Mutating a minibinder against a bacterial HK97 gp10 family phage protein

The surface this binder covers is a largely hydrophobic stretch of the target's helices, bordered by the exposed edge of a beta strand. The target is a phage protein of the HK97 gp10 family, from bacteria, and the sequence may represent just one domain. The binder is a 68-residue minibinder that lays four strands over this surface. Every structure and binding effect described here comes from computation, not measurement.

Target sequence: MMNSPFQRAIQDIRARRKRAVEEVCLIVEADAKQLCPVDTGTLKRSITHKVKDEENKTLGAVGSNVEYAYWAERHTPYLEPAVDQNQQVIINRIEEVFQS

Starting binder: ESEIEIEIEEDPENGILIVKLTLKIKTPSGKVLLEIPLNLEIRKEGDTFEISADQSNFTEEELEEEEQ

Computed backbone of the complex, before any changes:
């Protein structure tokens, strides 16, 4: 088996990549729930995230699958401000994940 | 020890946040053994936000070069 110090470092970075995407998803999800209109409690509870890790890429998604989520975002945005308001927090969290 | 370089690009029309990272793997003496550029992107996809972290410069070809 061709294991090298570089391969172990690469696998460690892949694990940190996955953690970074998960942490970003959690930040966005948490603030989206706070910004979500309260008269749509079902929507607030349905906001969630998913993470899919692949060899060269990690994907995360934050949102909701309830029927009226599209209408809610267009009339009283909650996902977009969750990102815009947290840009520095997101950057700081990514840095923390990649620090040894 | 790792060293990270961060560059931020934003596309306000689409709510995109781009965080570019260069992770440097160094010896204790400061010699750089490996540089890993990472591109983390947040973009709006309809009623969801997609977060992707892409390491497209990591290929099997690159690993073979290090053995020679």
């Amino acid at each position: 088996m061709m294991n090298s110090p570089f391969q172990r470092a690469i696998q460690d970075i892949r694990a940190r990549r996955k953690r970074a995407v998960e942490e970003v998803c959690l930040i966005v999800e948490a603030d989206a729930k706070q910004l979500c209109p309260v008269d749509t409690g079902t929507l607030k509870r349905s906001i969630t995230h998913k993470v899919k890790d692949e060899e060269n890429k990690t994907l995360g998604a934050v949102g909701s699958n309830v029927e009226y989520a599209y209408w809610a975002e267009r009339h009283t945005p909650y996902l977009e401000p969750a990102v815009d308001q947290n840009q520095q927090v997101i950057i700081n969290r990514i840095e923390e994940v990649f620090q040894s | 020890e790792s060293e990270i370089e961060i560059e931020i690009e934003e596309d306000p029309e689409n709510g995109i946040l781009i965080v570019k990272l260069t992770l440097k793997i160094k010896t204790p003496s400061g010699k750089v053994l490996l540089e890993i550029p990472l591109n983390l992107e947040i973009r709006k996809e309809g009623d969801t936000f997609e977060i992707s972290a892409d390491q497209s410069n990591f290929t099997e070809e690159e690993l073979e070069e290090e053995e020679q």

At the outset, the binder's first three strands cover target Phe6, Ile13, Ile91, Ile94 and Phe98. Its fourth strand pairs with the target's backbone at Asn56, Thr58, Gly60 and Val62. Each variant is compared with the parent sequence, meaning the best design up to that point.

The first variant, L23T, scores above the starting design. Binder Leu23, in the second strand, touches target Ile13 and Phe98, whereas threonine keeps only Ile13. Meanwhile binder Leu34 and Ile36 reach target Ile10, and binder Gln55 gains a hydrogen bond to that residue's backbone. The shorter, strand-friendly side chain may let the sheet settle closer to this helix. L23T enters the parent sequence.

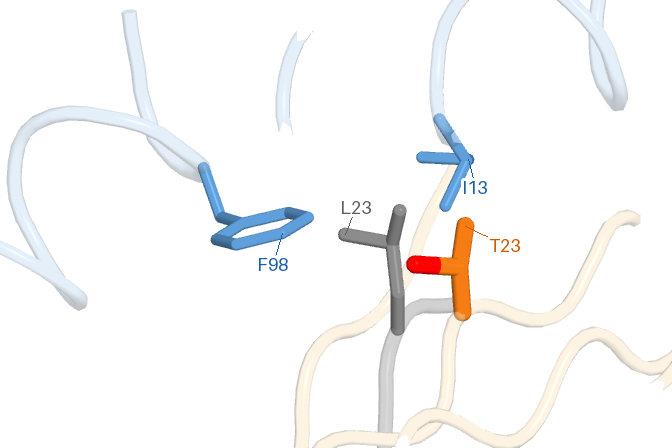
L23T beside target Ile13 and Phe98, with the old side chain in gray, the new one in orange and target residues in blue. These views use one predicted model apiece and draw its polar contacts as dashes; the text counts only contacts that most of the models share.

For L21P, the predicted effect is negative. Binder Leu21, also in the second strand, lies against target Ile94 and Phe98, and proline retains only Phe98. Several binder contacts with target Ile10 disappear too, including the Gln55 hydrogen bond. Proline lacks a backbone NH and may shift the sheet in this sequence context. The mutation is set aside.

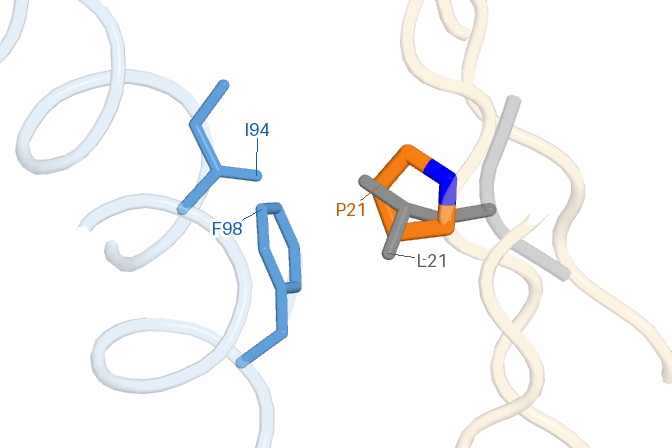
L21P with target Ile94 and Phe98.

L38V+S52E is predicted to strengthen binding. In the binder's third strand, Val38 keeps leucine's contacts with target Arg17 and Phe98. In the fourth, Ser52 only grazes the target, while glutamate lies along target Leu59 and forms a salt bridge with target Lys57. Binder Asp47 also gains contacts with target Ala69 and Glu73. The longer side chain at 52 is a plausible contributor, but neither mutation is tested alone. Both are carried forward.

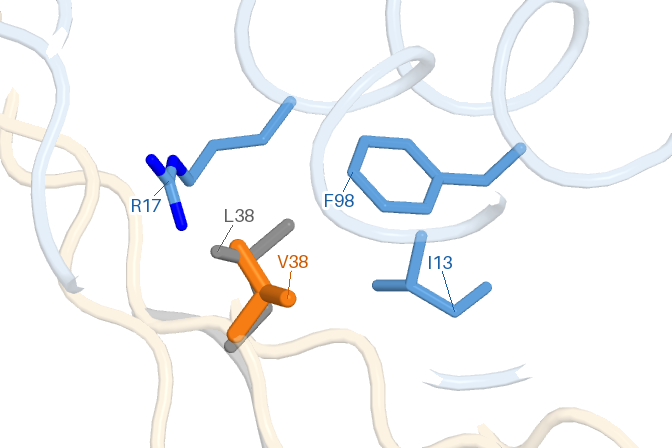
L38V with target Ile13, Arg17 and Phe98.

With L40K+Q55T, the modelled interface deteriorates sharply, and the binder can no longer be placed reliably. In the parent sequence, binder Leu40 rests on target Ile94, while binder Gln55 hydrogen-bonds to target Arg17 and the backbone of Ile10 and Arg14. Lysine would bring charge to a hydrophobic patch, and threonine is probably too short for that network. Either could be responsible, and neither is kept.

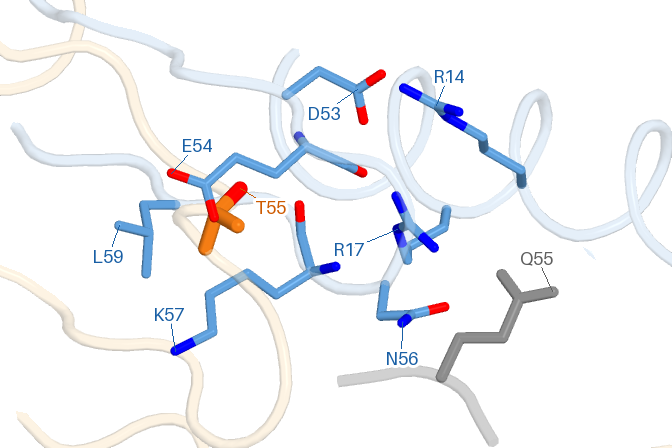
Q55T, with the variant laid onto the earlier design's pose, near target Arg14, Arg17 and Asn56.

E52L scores about level with the parent sequence. Leucine gives up the salt bridge but still lies against target Lys57 and Leu59. This suggests that the charge is dispensable at binder position 52, provided the side chain covers those neighbours. Glu52 stays.

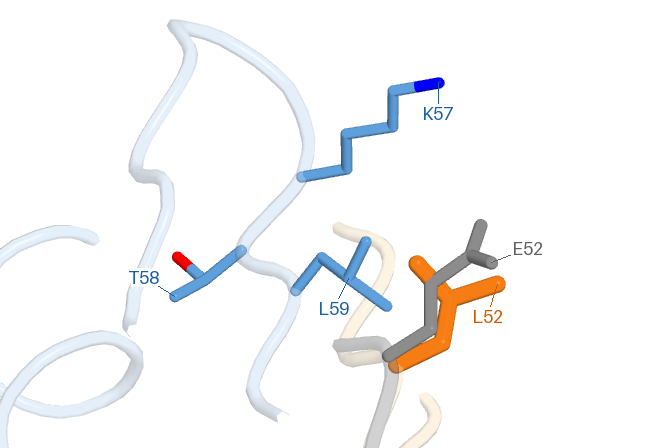
E52L with target Lys57, Thr58 and Leu59.

Q55S makes a poorer predicted binder. Serine preserves the hydrogen bond to target Arg17 and the backbone pairing with target Asn56. It loses glutamine's bonds to the backbone of target Ile10 and Arg14, along with its packing against Ile13 and Arg17. Since this is a single mutation, it argues that glutamine's reach from the fourth strand to the helix matters. Gln55 is retained.

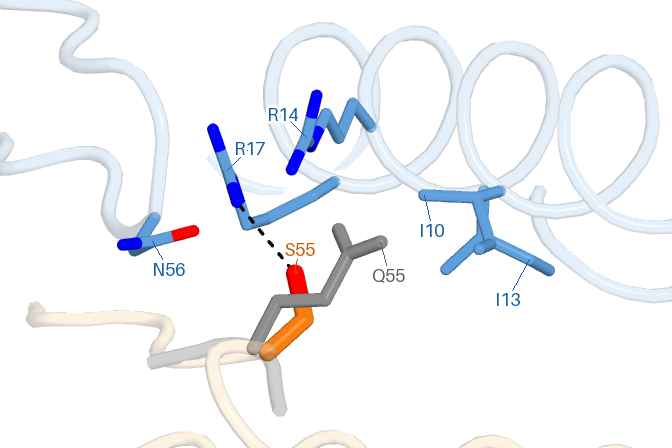
Q55S with target Ile10, Ile13, Arg14, Arg17 and Asn56.

The modelled interface improves with I8V+L21P+E67S. Binder Val8, in the first strand, keeps the contact with target Ile91. Pro21 again holds target Phe98 and releases Ile94, but now binder Leu40 also reaches Phe98. Position 67, in the binder's helix, has no persistent target contact as either residue. Proline was unfavorable on its own earlier, so its effect may depend on the surrounding sequence, or its companions may outweigh a cost. The contacts do not settle this. All three join the parent sequence.

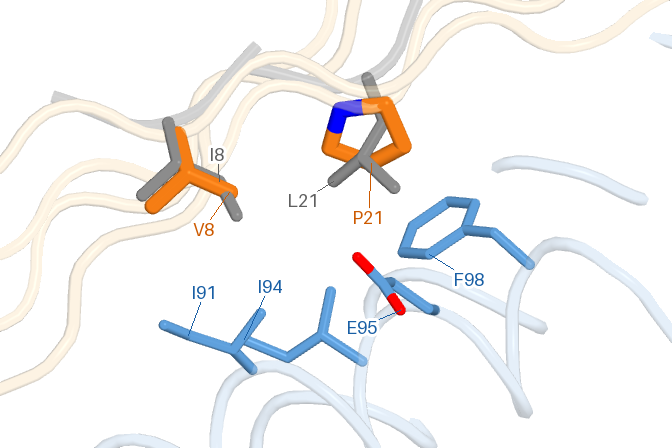
L21P and I8V with target Ile91, Ile94, Glu95 and Phe98.

L34M+P37D+D47S leaves predicted binding essentially unchanged. In the binder's third strand, Met34 covers target Phe6 and Ile10 as leucine does, and position 37 makes no lasting contact before or after. In the following loop, binder Asp47 touches target Tyr70 and hydrogen-bonds to its backbone, whereas serine merely brushes that region. The lost bond carries no evident net cost in this combination, and the parent sequence stands.

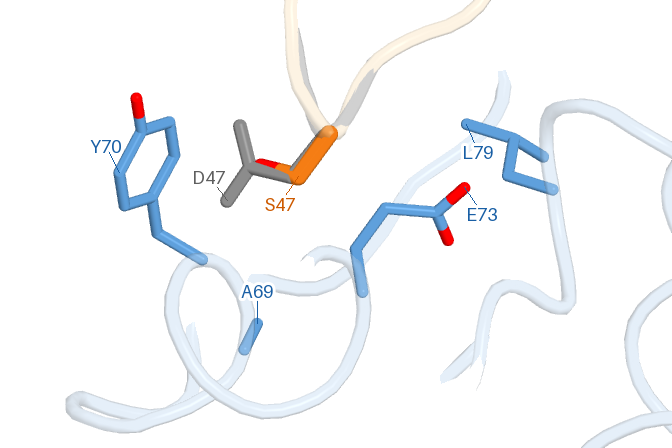
D47S with target Ala69, Tyr70, Glu73 and Leu79.

D47L+T48R+Q55D scores far below the parent sequence. Binder Leu47 touches target Ala69 and Tyr70 without the hydrogen bond, and binder Arg48 bonds to target Asn65, where threonine made little contact. Binder Asp55 forms salt bridges with target Arg14 and Arg17 but loses glutamine's bonds to the helix backbone. Aspartate's short side chain cannot donate those bonds, and charge pairing may be a poor substitute, although the other mutations could share the blame. None is adopted.

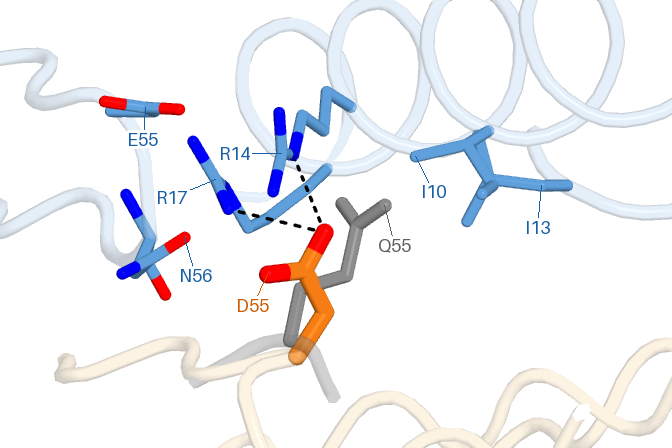
Q55D with target Ile10, Ile13, Arg14, Arg17 and Asn56.

E10Y+L34M is predicted to weaken binding. Binder Glu10, in the first strand, hydrogen-bonds to target Gln87; tyrosine leans on Gln87 and bonds to target Asp84 instead. Binder Met34 keeps target Phe6 and Ile10. Elsewhere, binder Ile6 loses target Gln99 and binder Leu40 loses target Phe98, so the bulky ring may nudge the sheet along this helix. The methionine cannot be excluded as a cause, and both are dropped.

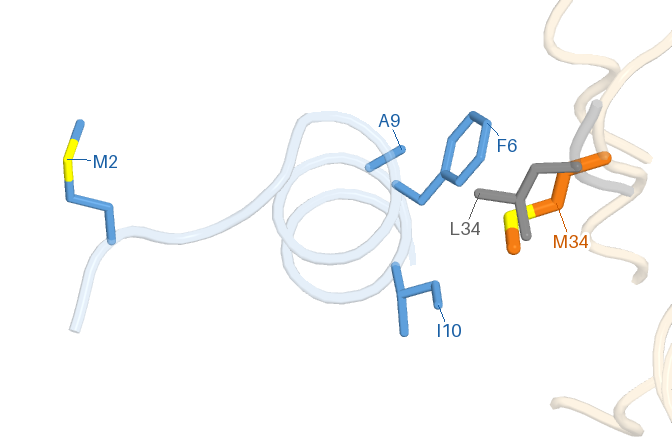
L34M with target Met2, Phe6, Ala9 and Ile10.

The predicted effect of L34M+D47S is negative. This time binder Met34 holds target Phe6 but not Ile10, and binder Ser47 touches target Glu73 in place of Tyr70. The same pair was neutral when accompanied by P37D, which suggests that Asp37 offsets the cost, though it has no stable target contact to explain how. The pair is not kept.

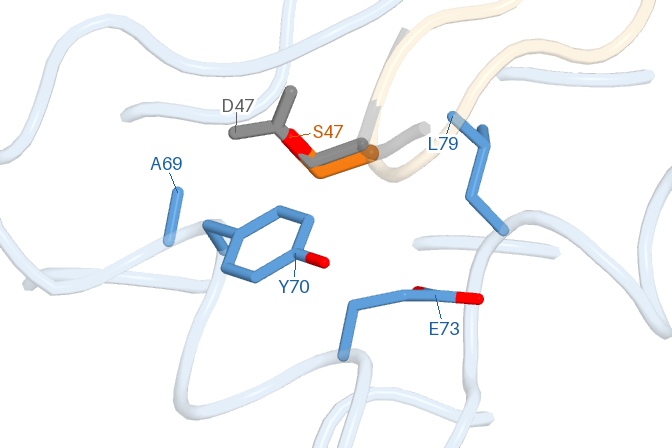
D47S with target Ala69, Tyr70, Glu73 and Leu79.

A53I+N57F yields a much poorer predicted binder. Both positions are in the binder's fourth strand. Ile53 keeps alanine's contact with target Arg17 and backbone pairing with target Thr58, and adds target Val21. Binder Phe57 touches target Ile10, as asparagine does. However, binder Val38 loses target Arg17 and binder Leu40 loses target Phe98. The added bulk may prop the sheet away from the helices, and the parent sequence is unchanged.

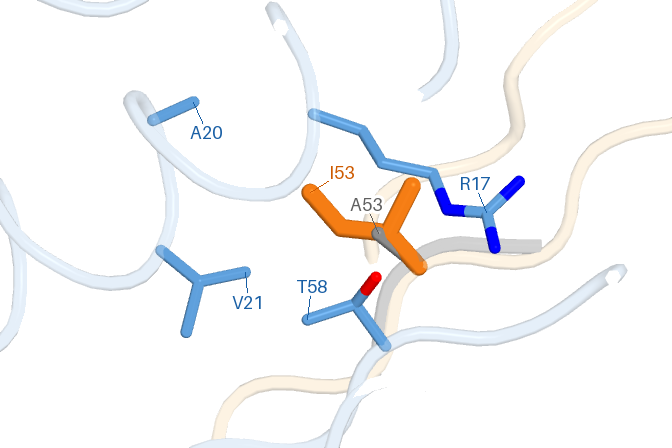
A53I with target Arg17, Ala20, Val21 and Thr58.

L17K+I36P+E50L is predicted to weaken binding greatly. Binder Leu17 covers target Ile91, and binder Ile36 covers target Ala9, Ile10 and Ile13; neither replacement maintains a contact. Binder Leu34 also loses target Phe6. Binder Leu50 meets target Ala61, which glutamate hardly reaches, but that seems little compensation for uncovering hydrophobic surface on both helices. All three are discarded.

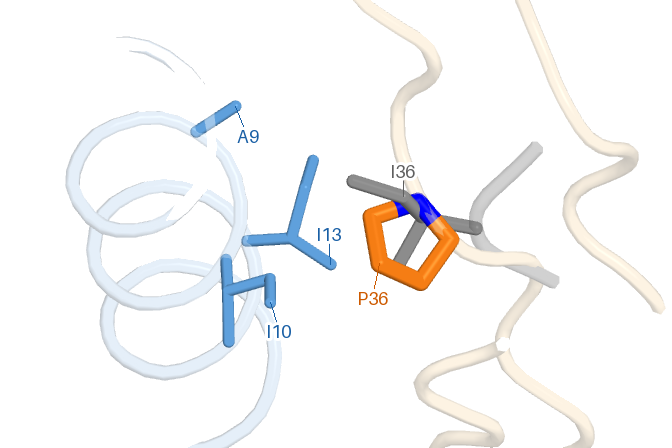
I36P with target Ala9, Ile10 and Ile13.

I6D+L17V+I51L scores below the parent sequence. Binder Ile6 lies against target Glu95 and Gln99, while aspartate loses Gln99 and puts a negative charge beside Glu95. Binder Val17 keeps target Ile91 and adds Gln87. Binder Leu51 retains target Val21 and Val24 and the backbone bond to Gly60, but no longer sits snugly against that glycine. Charge repulsion is a likely, though unisolated, explanation. These mutations are left behind.

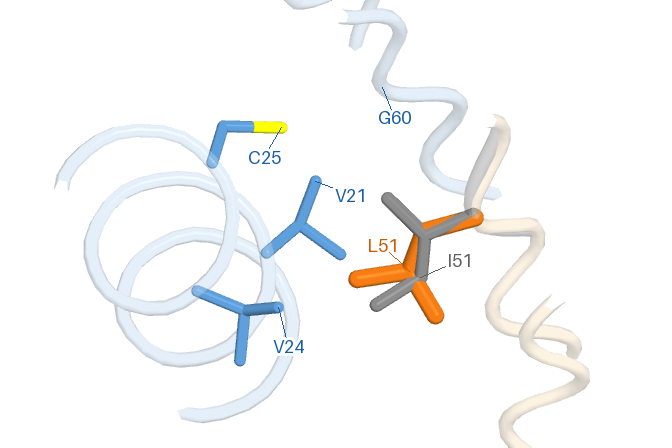
I51L with target Val21, Val24, Cys25 and Gly60.

The modelled interface deteriorates severely with A53P+Q55E, leaving no trustworthy binding arrangement. Binder Ala53 normally pairs with the backbone of target Thr58, and proline removes the NH that such pairing can use. Glutamate at binder position 55 has glutamine's length but lacks its side-chain hydrogen-bond donor. Both changes could undermine the same stretch of the fourth strand, and neither is retained.

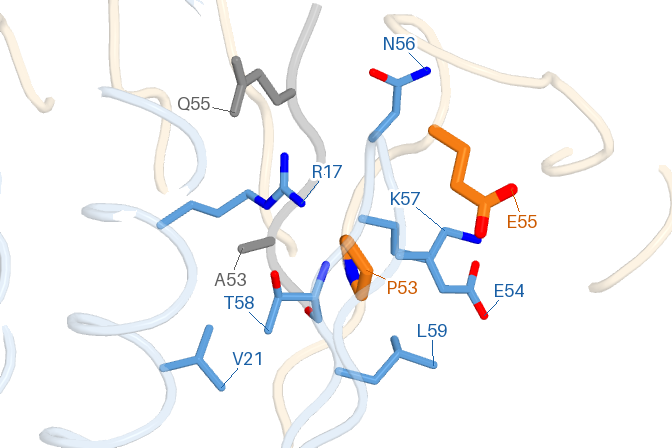
Q55E and A53P, with the variant laid onto the earlier design's pose, near target Arg17, Asn56 and Thr58.

P21W+I42W+E52Q scores well below the parent sequence, a large drop. Binder Trp21 extends from target Phe98 to Glu95 and Gln99, and binder Trp42 presses on target Ile90, Ile91 and Ile94, where isoleucine makes only glancing contact. Yet binder Ile4 and Leu40 both lose target Phe98, and binder Gln52 keeps target Leu59 while losing Lys57. The large rings may displace their neighbours, so added contact need not mean a better fit. The variant is not taken forward.

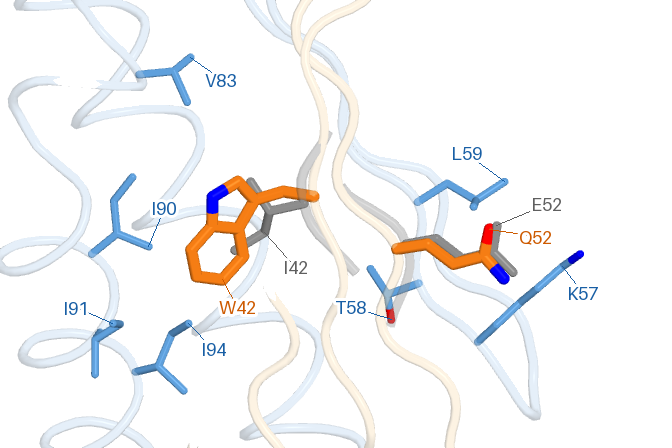
E52Q and I42W with target Lys57, Leu59, Ile90, Ile91 and Ile94.

The best design overall is therefore the parent sequence carrying I8V+L21P+L23T+L38V+S52E+E67S. It is a far better predicted binder than the starting design, and its interface is modelled with confidence.

Final binder: ESEIEIEVEEDPENGILIVKPTTKIKTPSGKVLLEIPVNLEIRKEGDTFEIEADQSNFTEEELEEESQ

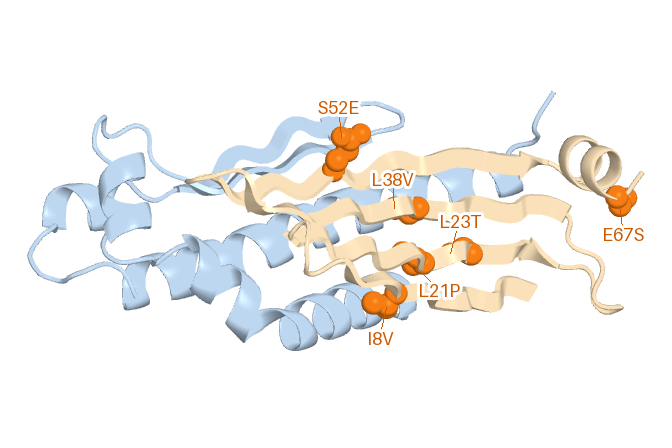
The whole final complex, with the target in pale blue, the binder in pale orange and side chains that differ from the start as orange spheres.

The predictions favor a binder whose fourth strand pairs uninterrupted with the target's strand edge. Binder Phe49 and Ile51 supply hydrophobic cover around target Val21, Val24, Val28 and Leu79, and a small residue appears to suit binder position 53. Glutamine is preferred at 55, where it reaches both target Arg17 and the helix backbone; every variant replacing it scores lower. At binder position 52, either glutamate or leucine serves to cover target Lys57 and Leu59.

Over the helices, the predictions favor moderately sized hydrophobic side chains: binder Leu34 and Ile36 around target Phe6, Ile10 and Ile13, and binder Ile4, Val8, Leu17, Val38 and Leu40 around target Ile91, Ile94 and Phe98. Threonine is preferred to leucine at binder position 23. On the evidence mostly of combined mutations, it seems best to avoid charges at binder positions 17 and 40, an acid facing target Glu95, and large aromatics added between sheet and helices. Proline is tolerated at binder position 21 in the final context, but at 36 or 53 it appears only in variants with much weaker predicted binding.